Minibinder designs against Streptomyces chorismate mutase

The target is chorismate mutase from Streptomyces.

Target sequence: MSTETARTTPRPATPGTGEDGESGDATAGATAAARSRIDELDGRIIALVQERRTVSAGIQRARVEAGGRRVELAREMEILDRYRGELGRPGTQLAMTLLALCRGQL

Starting binder sequence: SEEDEEEFKYYLDKLEKLAKKVRKKMDKFSEDAEAYKRLKKLNNKIEELRKNMKKMDPEDVQWRIEKIYVKLADLLEEVEEEEAAQLEQ

Modelled complex:
């Protein structure tokens, strides 16, 4: 994200921002649309997390039925590293939460 | 299982090396007493896990290793930020 937002002085040569009189309404509409899109994204994220939980439970059940309780530490460390690499420290915390949600099923 | 124990031992060794790396950087770049306390607690947790892991549920051991890793990675990043700030002076 750019930190140059303080330099945003759209002079009068940009009539779309000053003259329409609808600029405030257009901004409110854009914000409402953005919030609706966030709600949709959250729904998709939640659905993916629930799917991940189901897949993980199946893997764990299959291991128990095969007589193995093999630990997946190498794989889970890779997941932590991936989330940290893509999302930074908050991503590592997100990954830890996802692992906790998916682990407690059996 | 013995395979789980060997994997745990491998990762506990990696955590110990990471903790030593963090300590070394803290000695050079940090005066934060709270960070040193956090590191000491993490080293104690590593040692406790080495002593007790054979008697623990393997999933609990795995979870604890992961938690220690995340906290060590956080400390390392904090110290590296302090290092960068000092080098910019």
């Amino acid at each position: 994200m750019s930190t140059e937002t303080a330099r945003t002085t759209p002079r009068p040569a940009t009539p779309g921002t000053g003259e329409d009189g609808e600029s405030g309404d257009a901004t409110a509409g854009a914000t409402a649309a953005a919030r609706s899109r966030i709600d949709e994204l959250d729904g998709r994220i939640i659905a993916l997390v629930q799917e991940r939980r189901t897949v993980s439970a199946g893997i764990q059940r299959a291991r128990v039925e095969a007589g193995g309780r093999r630990v997946e530490l190498a794989r889970e460390m890779e997941i932590l590293d991936r989330y940290r690499g893509e999302l930074g420290r908050p991503g590592t915390q997100l990954a830890m939460t996802l692992l906790a949600l998916c682990r407690g099923q059996l | 299982s013995e395979e789980d124990e060997e994997e745990f031992k491998y990762y506990l060794d990696k955590l110990e090396k990471l903790a030593k790396k963090v300590r070394k950087k803290m000695d050079k770049f940090s005066e934060d007493a709270e960070a040193y306390k956090r590191l000491k607690k993490l080293n104690n947790k590593i040692e406790e896990l080495r002593k007790n892991m054979k008697k623990m549920d393997p999933e609990d051991v795995q979870w604890r290793i992961e938690k220690i890793y995340v906290k060590l990675a956080d400390l390392l990043e904090e110290v590296e930020e302090e290092e960068a700030a000092q080098l910019e002076q």

All structures and binding effects described here are model predictions, and experiments might show something different.

The first design, Glu7→Ile/Glu77→Lys, is a poorer predicted binder than the starting sequence. In the binder's first helix, Ile7 still touches target Leu73 but cannot make the glutamate's hydrogen bond to the backbone of target Ala74. In the third helix, Glu77 pairs with target Arg84 and lies against Arg89, whereas Lys77 finds no steady partner. A positive charge probably suits those arginines badly, though either mutation could contribute.

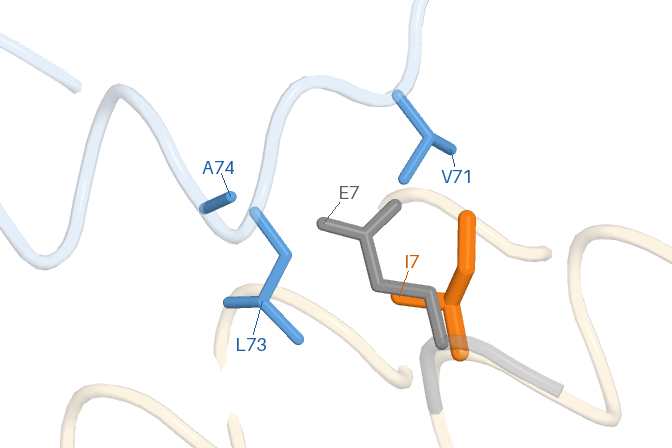
Glu7→Ile beside target Val71, Leu73 and Ala74, with the old side chain in gray, the new one in orange and target residues in blue. These views use one predicted model apiece and draw its polar contacts as dashes; the text counts only contacts that most of the models share.

Glu66→Asp/Glu78→Gln, both in the third helix, is predicted to be tolerated. The shorter Asp66 keeps contact with target Leu80 and Met96 and stays near the like charge of Glu76, but no longer reaches Leu73 or Arg103. Gln78 gives up a salt bridge to target Arg89. Neither salt bridge appears essential, and the starting sequence remains the parent.

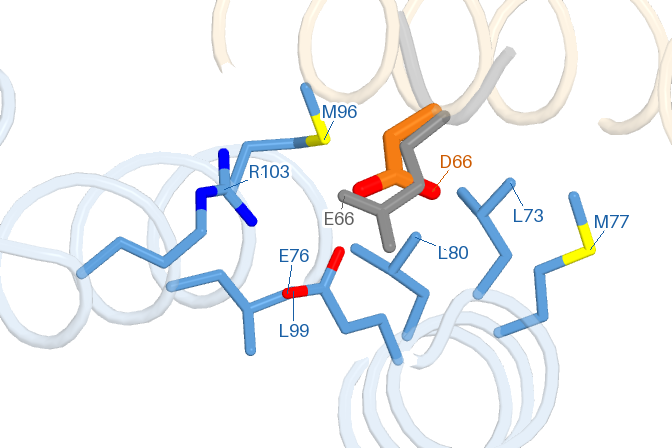
Glu66→Asp among target Leu73, Glu76, Leu80, Met96 and Arg103.

Glu59→Asp/Ala73→Leu is predicted to strengthen binding and becomes the parent. Near the start of the third helix, Asp59 trades a hydrogen bond to target Gln60 for a salt bridge with Arg70 and a backbone hydrogen bond to Arg103. Farther along, the binder's new Leu73 keeps the backbone hydrogen bond to target Arg84 and adds side-chain contact with it. Binder Asp4 and Phe8 also shift from target Val71 to Arg69. Both charge pairing and added nonpolar contact are plausible sources of the gain.

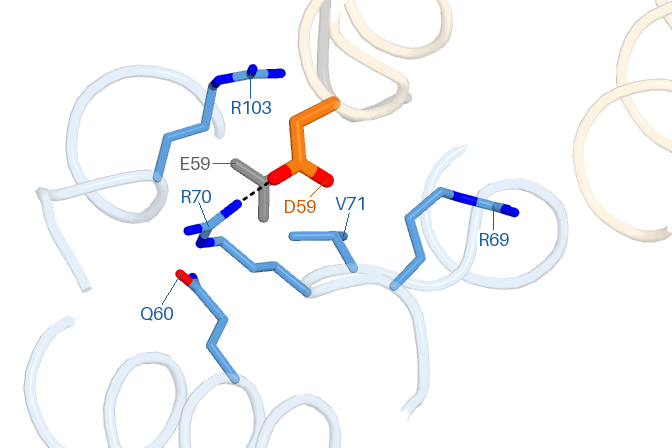
Glu59→Asp with target Gln60, Arg69, Arg70, Val71 and Arg103.

Asp59→Phe/Tyr69→Met ranks lower than this new parent. Phe59 rests against target Arg70 and Val71 but forfeits the salt bridge. Met69, midway along the third helix, still meets target Met77 but lacks the hydroxyl with which tyrosine bonds to Asp81. The loss of either polar interaction may matter.

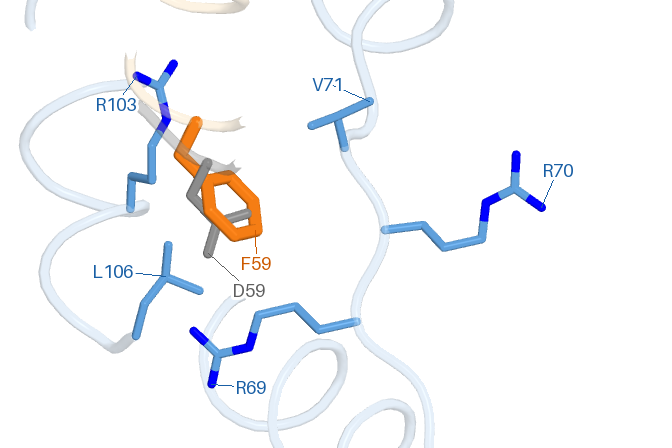
Asp59→Phe near target Arg69, Arg70, Val71 and Arg103.

Tyr11→Met/Tyr69→Asn is predicted to be severely damaging, and the binder can no longer be placed reliably on the target. In the parent, Tyr11 on the first helix covers target Leu73, Ala74 and Met77, while Tyr69 meets Met77 and Asp81. Removing both rings may leave too little to hold the area around Met77, but there are no dependable new contacts to confirm this.

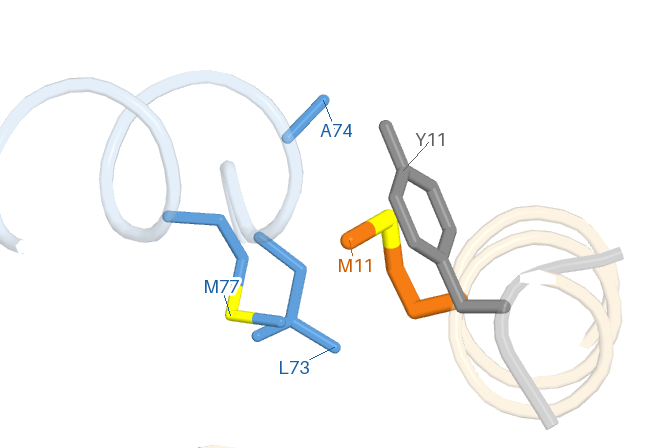
Tyr11→Met with target Leu73, Ala74 and Met77.

With Glu66→Arg/Glu78→Leu, predicted binding is much weaker. Arg66 turns the repulsion from target Glu76 into a salt bridge, but it approaches the positive Arg103 and loses contact with Leu73 and Leu80. Leu78 drops the salt bridge to target Arg89. Since an earlier design tolerates losing that bridge, the arginine is the likelier cause: one good charge pair may not repay a new repulsion and lost hydrophobic contact.

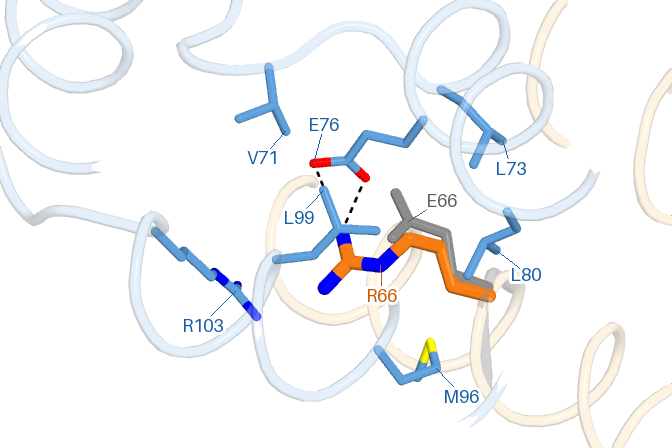
Glu66→Arg among target Leu73, Glu76, Leu80, Met96 and Arg103.

Trp63→Lys/Tyr69→Val ranks far lower and yields no trustworthy bound arrangement. The parent's Trp63, in the third helix, spreads across target Met96, Leu99, Ala100 and Arg103. Lysine offers much less nonpolar surface and would bring a positive charge toward that arginine, while valine cannot reproduce Tyr69's hydrogen bond to target Asp81. Either could plausibly undermine the interface.

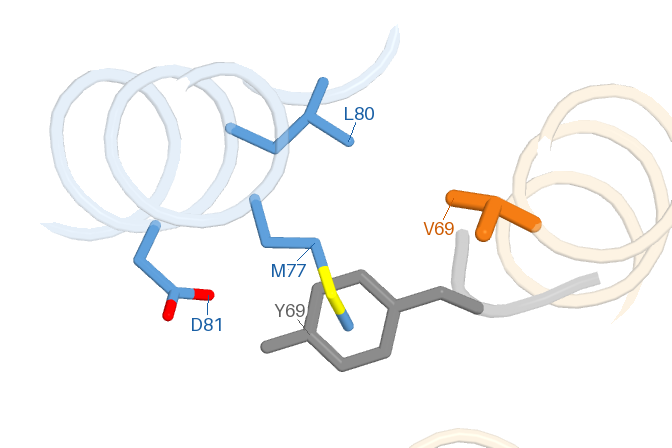
Tyr69→Val with target Met77, Leu80 and Asp81.

Glu66→Lys/Tyr69→His is predicted to weaken binding. Lys66 bridges to target Glu76 and lies against Leu73, Leu80 and Met96, but like arginine it sits close to Arg103. His69 preserves the contact with target Met77 and the hydrogen bond to Asp81 using a smaller ring. Several binder contacts with target Arg69 also disappear. The result again suggests that reversing the charge at position 66 swaps one repulsion for another, although the histidine may share the cost.

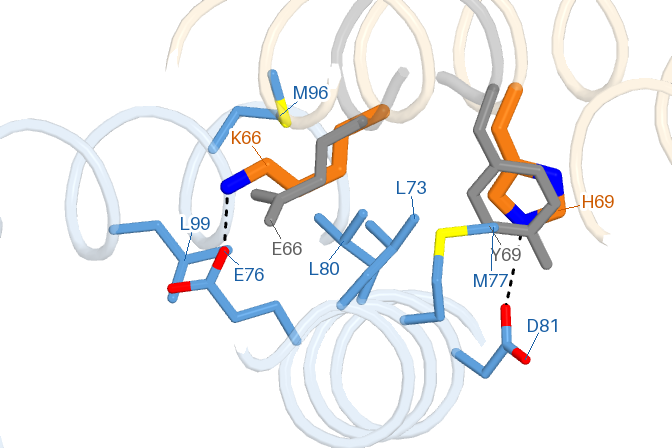
Glu66→Lys/Tyr69→His with target Leu73, Glu76, Met77, Leu80, Asp81 and Met96.

Asp4→Glu/Glu77→Leu gives a poorer predicted binder. Glu4, near the beginning of the first helix, still touches target Arg69 but loses the salt bridge despite keeping its charge. Leu77 stays against target Arg89 and cannot pair with Arg84. Proximity to these arginines seems a weak substitute for well-placed carboxylates.

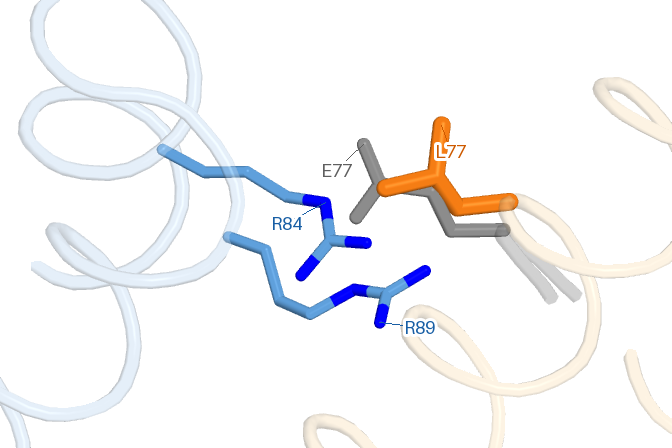
Glu77→Leu beside target Arg84 and Arg89.

Asp59→Val/Glu66→Met is predicted to be advantageous, and both mutations carry forward in a new parent. Met66 keeps the glutamate's contacts with target Leu73, Glu76 and Leu80, adds Met96, and removes the repulsion from Glu76. A flexible, uncharged side chain is a reasonable match for a greasy patch flanked by opposite charges. Val59 remains against target Arg70 without a salt bridge, while binder Glu3 gains one with Arg69. Methionine offers the clearer explanation, but the two mutations are not tested apart.

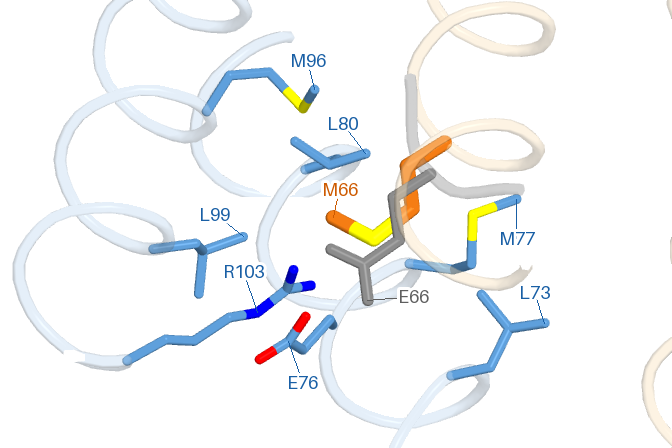
Glu66→Met among target Leu73, Glu76, Leu80, Met96 and Arg103.

Tyr11→Phe/Tyr36→His ranks lower than that design. Phe11 touches the same target residues as tyrosine, Leu73, Ala74 and Met77, and position 36 in the second helix has no steady target contact in either form. Local contacts therefore do not explain the result. Elsewhere, salt bridges from binder Glu3 to target Arg69 and from binder Asp57 to target Arg70 are lost, perhaps through a small shift in how the binder sits.

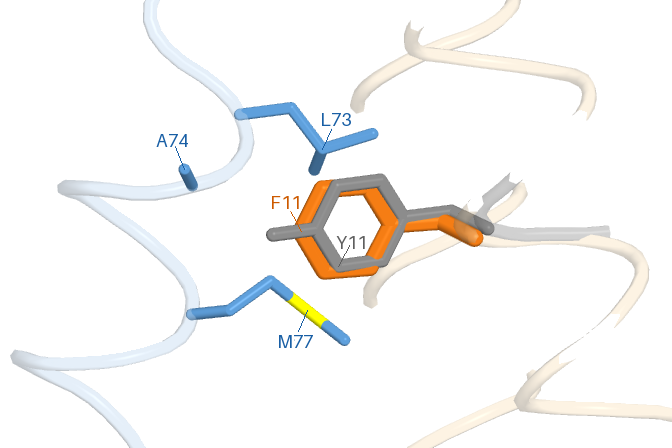
Tyr11→Phe with target Leu73, Ala74 and Met77.

Gln62→Met/Asp74→Gly leaves predicted binding about unchanged, so the parent stays. Met62, in the third helix, lies against target Val71, Leu73 and Glu76 but loses glutamine's hydrogen bonds to Glu76 and the Glu72 backbone. Gly74 gives up salt bridges to target Arg84 and Arg89 and only grazes the latter, and binder Glu77 also loses its bridge to Arg84. New contacts from binder Glu7 to target Leu73 and from binder Val59 to target Val71 may compensate.

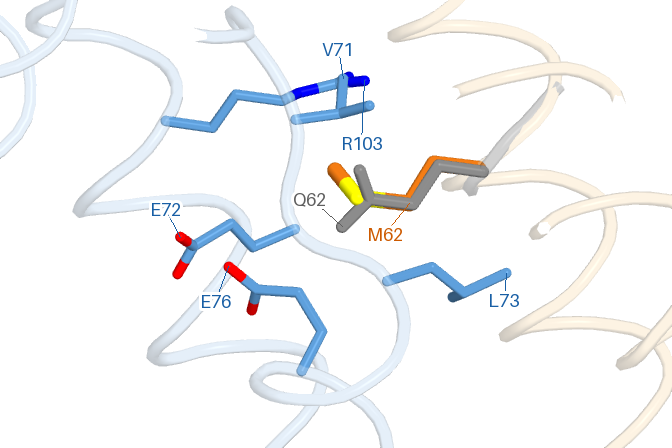
Gln62→Met with target Val71, Glu72, Leu73, Glu76 and Arg103.

Glu83→Ala/Leu87→Ala is predicted to be tolerated and is not carried forward. Both positions lie toward the far end of the third helix and make no steady target contact before or after. Alanine suits a helix, so little effect is what the geometry would suggest.

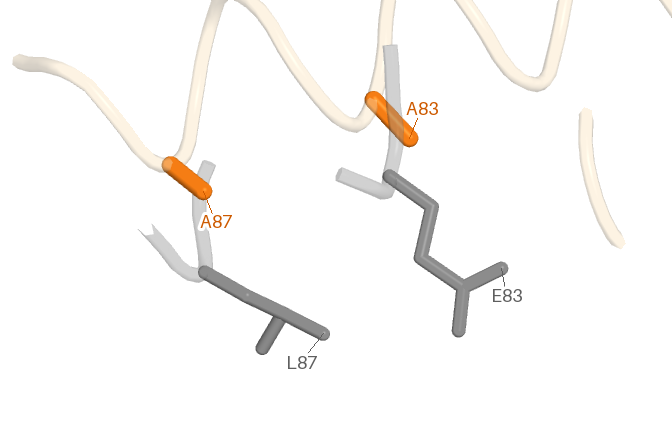
Glu83→Ala/Leu87→Ala, with no target residue close enough to be drawn.

Glu7→Ile/Gln62→Met is predicted to be damaging. In this parent Glu7 forms a salt bridge with target Arg69, which Ile7 exchanges for contact with Leu73. Met62 again replaces hydrogen bonds with nonpolar contact. Because Met62 also appears in a tolerated design and both designs containing Ile7 rank lower, suspicion falls on the loss of Glu7, though no design changes it alone.

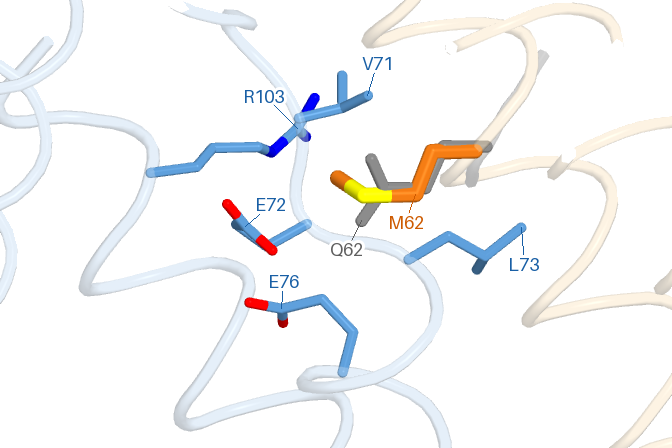
Gln62→Met beside target Val71, Glu72, Leu73 and Glu76.

Asp57→Glu/Met66→Gln also ranks lower. In the loop before the third helix, Asp57 pairs with target Arg70, and the longer Glu57 fails to hold that contact. Gln66 retains target Leu73, Leu80 and Met96 and forms hydrogen bonds to Glu76 and Arg103. These bonds evidently do not offset the other changes, possibly because a polar amide is costly to bury in this patch or because the Arg70 bridge is valuable.

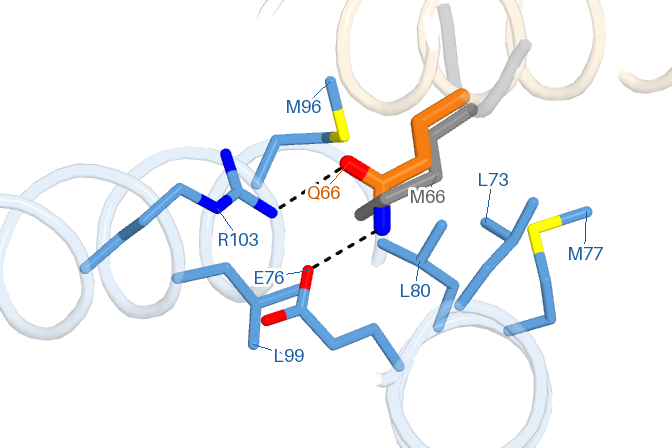
Met66→Gln among target Leu73, Glu76, Leu80, Met96 and Arg103.

Met66→Ala/Leu76→Lys makes a much poorer predicted binder. Ala66 reaches only target Met96, abandoning Leu73, Glu76 and Leu80, which probably leaves a gap in the middle of the interface. Binder position 76, in the third helix, has no steady target contact with either side chain, but replacing its leucine could disturb the binder's own core.

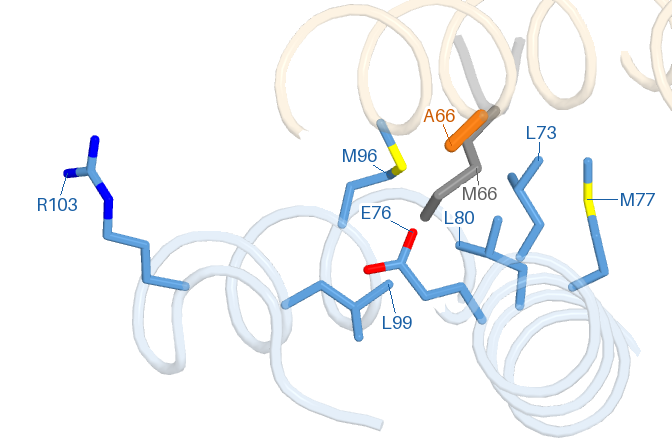
Met66→Ala with target Leu73, Glu76, Leu80 and Met96.

Pro58→Val/Glu77→Asp is predicted to weaken binding. At the start of the third helix, Val58 makes fuller contact with target Arg70 and Val71 than proline does, but neighbouring Val59 loses its contact with Arg70. Asp77 keeps the salt bridge to target Arg84 and misses Arg89. The shorter reach may be responsible, as may the loss of a proline that helps start the helix.

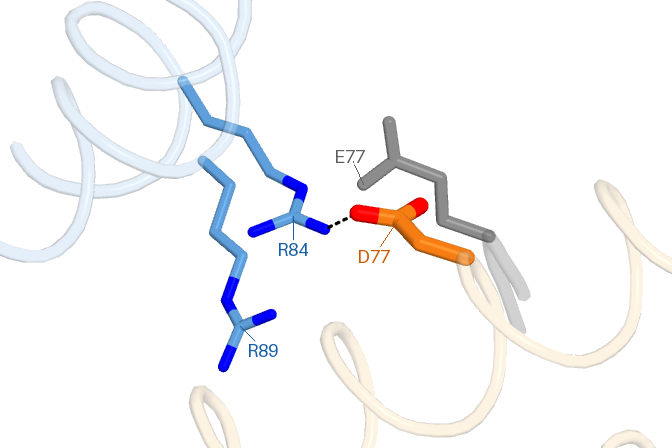
Glu77→Asp beside target Arg84 and Arg89.

The best design overall is the one produced by Asp59→Val/Glu66→Met. Relative to the start it carries Glu59→Val/Glu66→Met/Ala73→Leu, and it is a far better predicted binder with a confidently modelled interface.

Final binder sequence: SEEDEEEFKYYLDKLEKLAKKVRKKMDKFSEDAEAYKRLKKLNNKIEELRKNMKKMDPVDVQWRIMKIYVKLLDLLEEVEEEEAAQLEQ

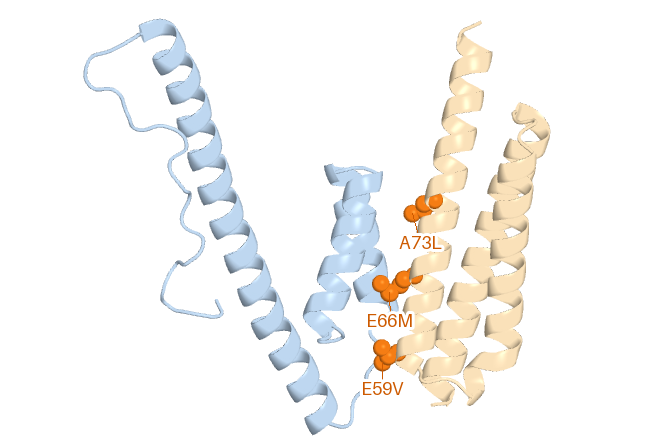
The whole final complex, with the target in pale blue, the binder in pale orange and side chains that differ from the start as orange spheres.

The predictions favor a binder with a hydrophobic centre and acidic edges, though paired mutations make each position's role an inference. At the centre, binder position 66 does best with a long, uncharged, nonpolar side chain such as methionine, reaching target Leu73, Leu80 and Met96 without repelling Glu76 or Arg103. Around it, the predictions favor keeping binder Trp63 over target Met96, Leu99 and Ala100, Tyr11 over target Leu73 and Met77, and Tyr69 against target Met77 and Asp81. Every design replacing one of these aromatics ranks lower. Binder Phe8, Ile65 and Val70 add nonpolar contact but are untested.

At the edges, the favored arrangement has binder Glu3, Asp4 and Glu7 facing target Arg69, Asp57 and a compact Val59 at target Arg70, and Glu77 with the binder's Leu73 at target Arg84. Binder positions 62, 74 and 78 appear more forgiving, and 83 and 87 seem to contribute little. The changes to avoid, on these predictions, are a positive or very small residue at binder position 66, loss of the aromatic rings, and removal of the acid at 7 or 77. Even swaps between aspartate and glutamate deserve care, since reach appears to matter along with charge.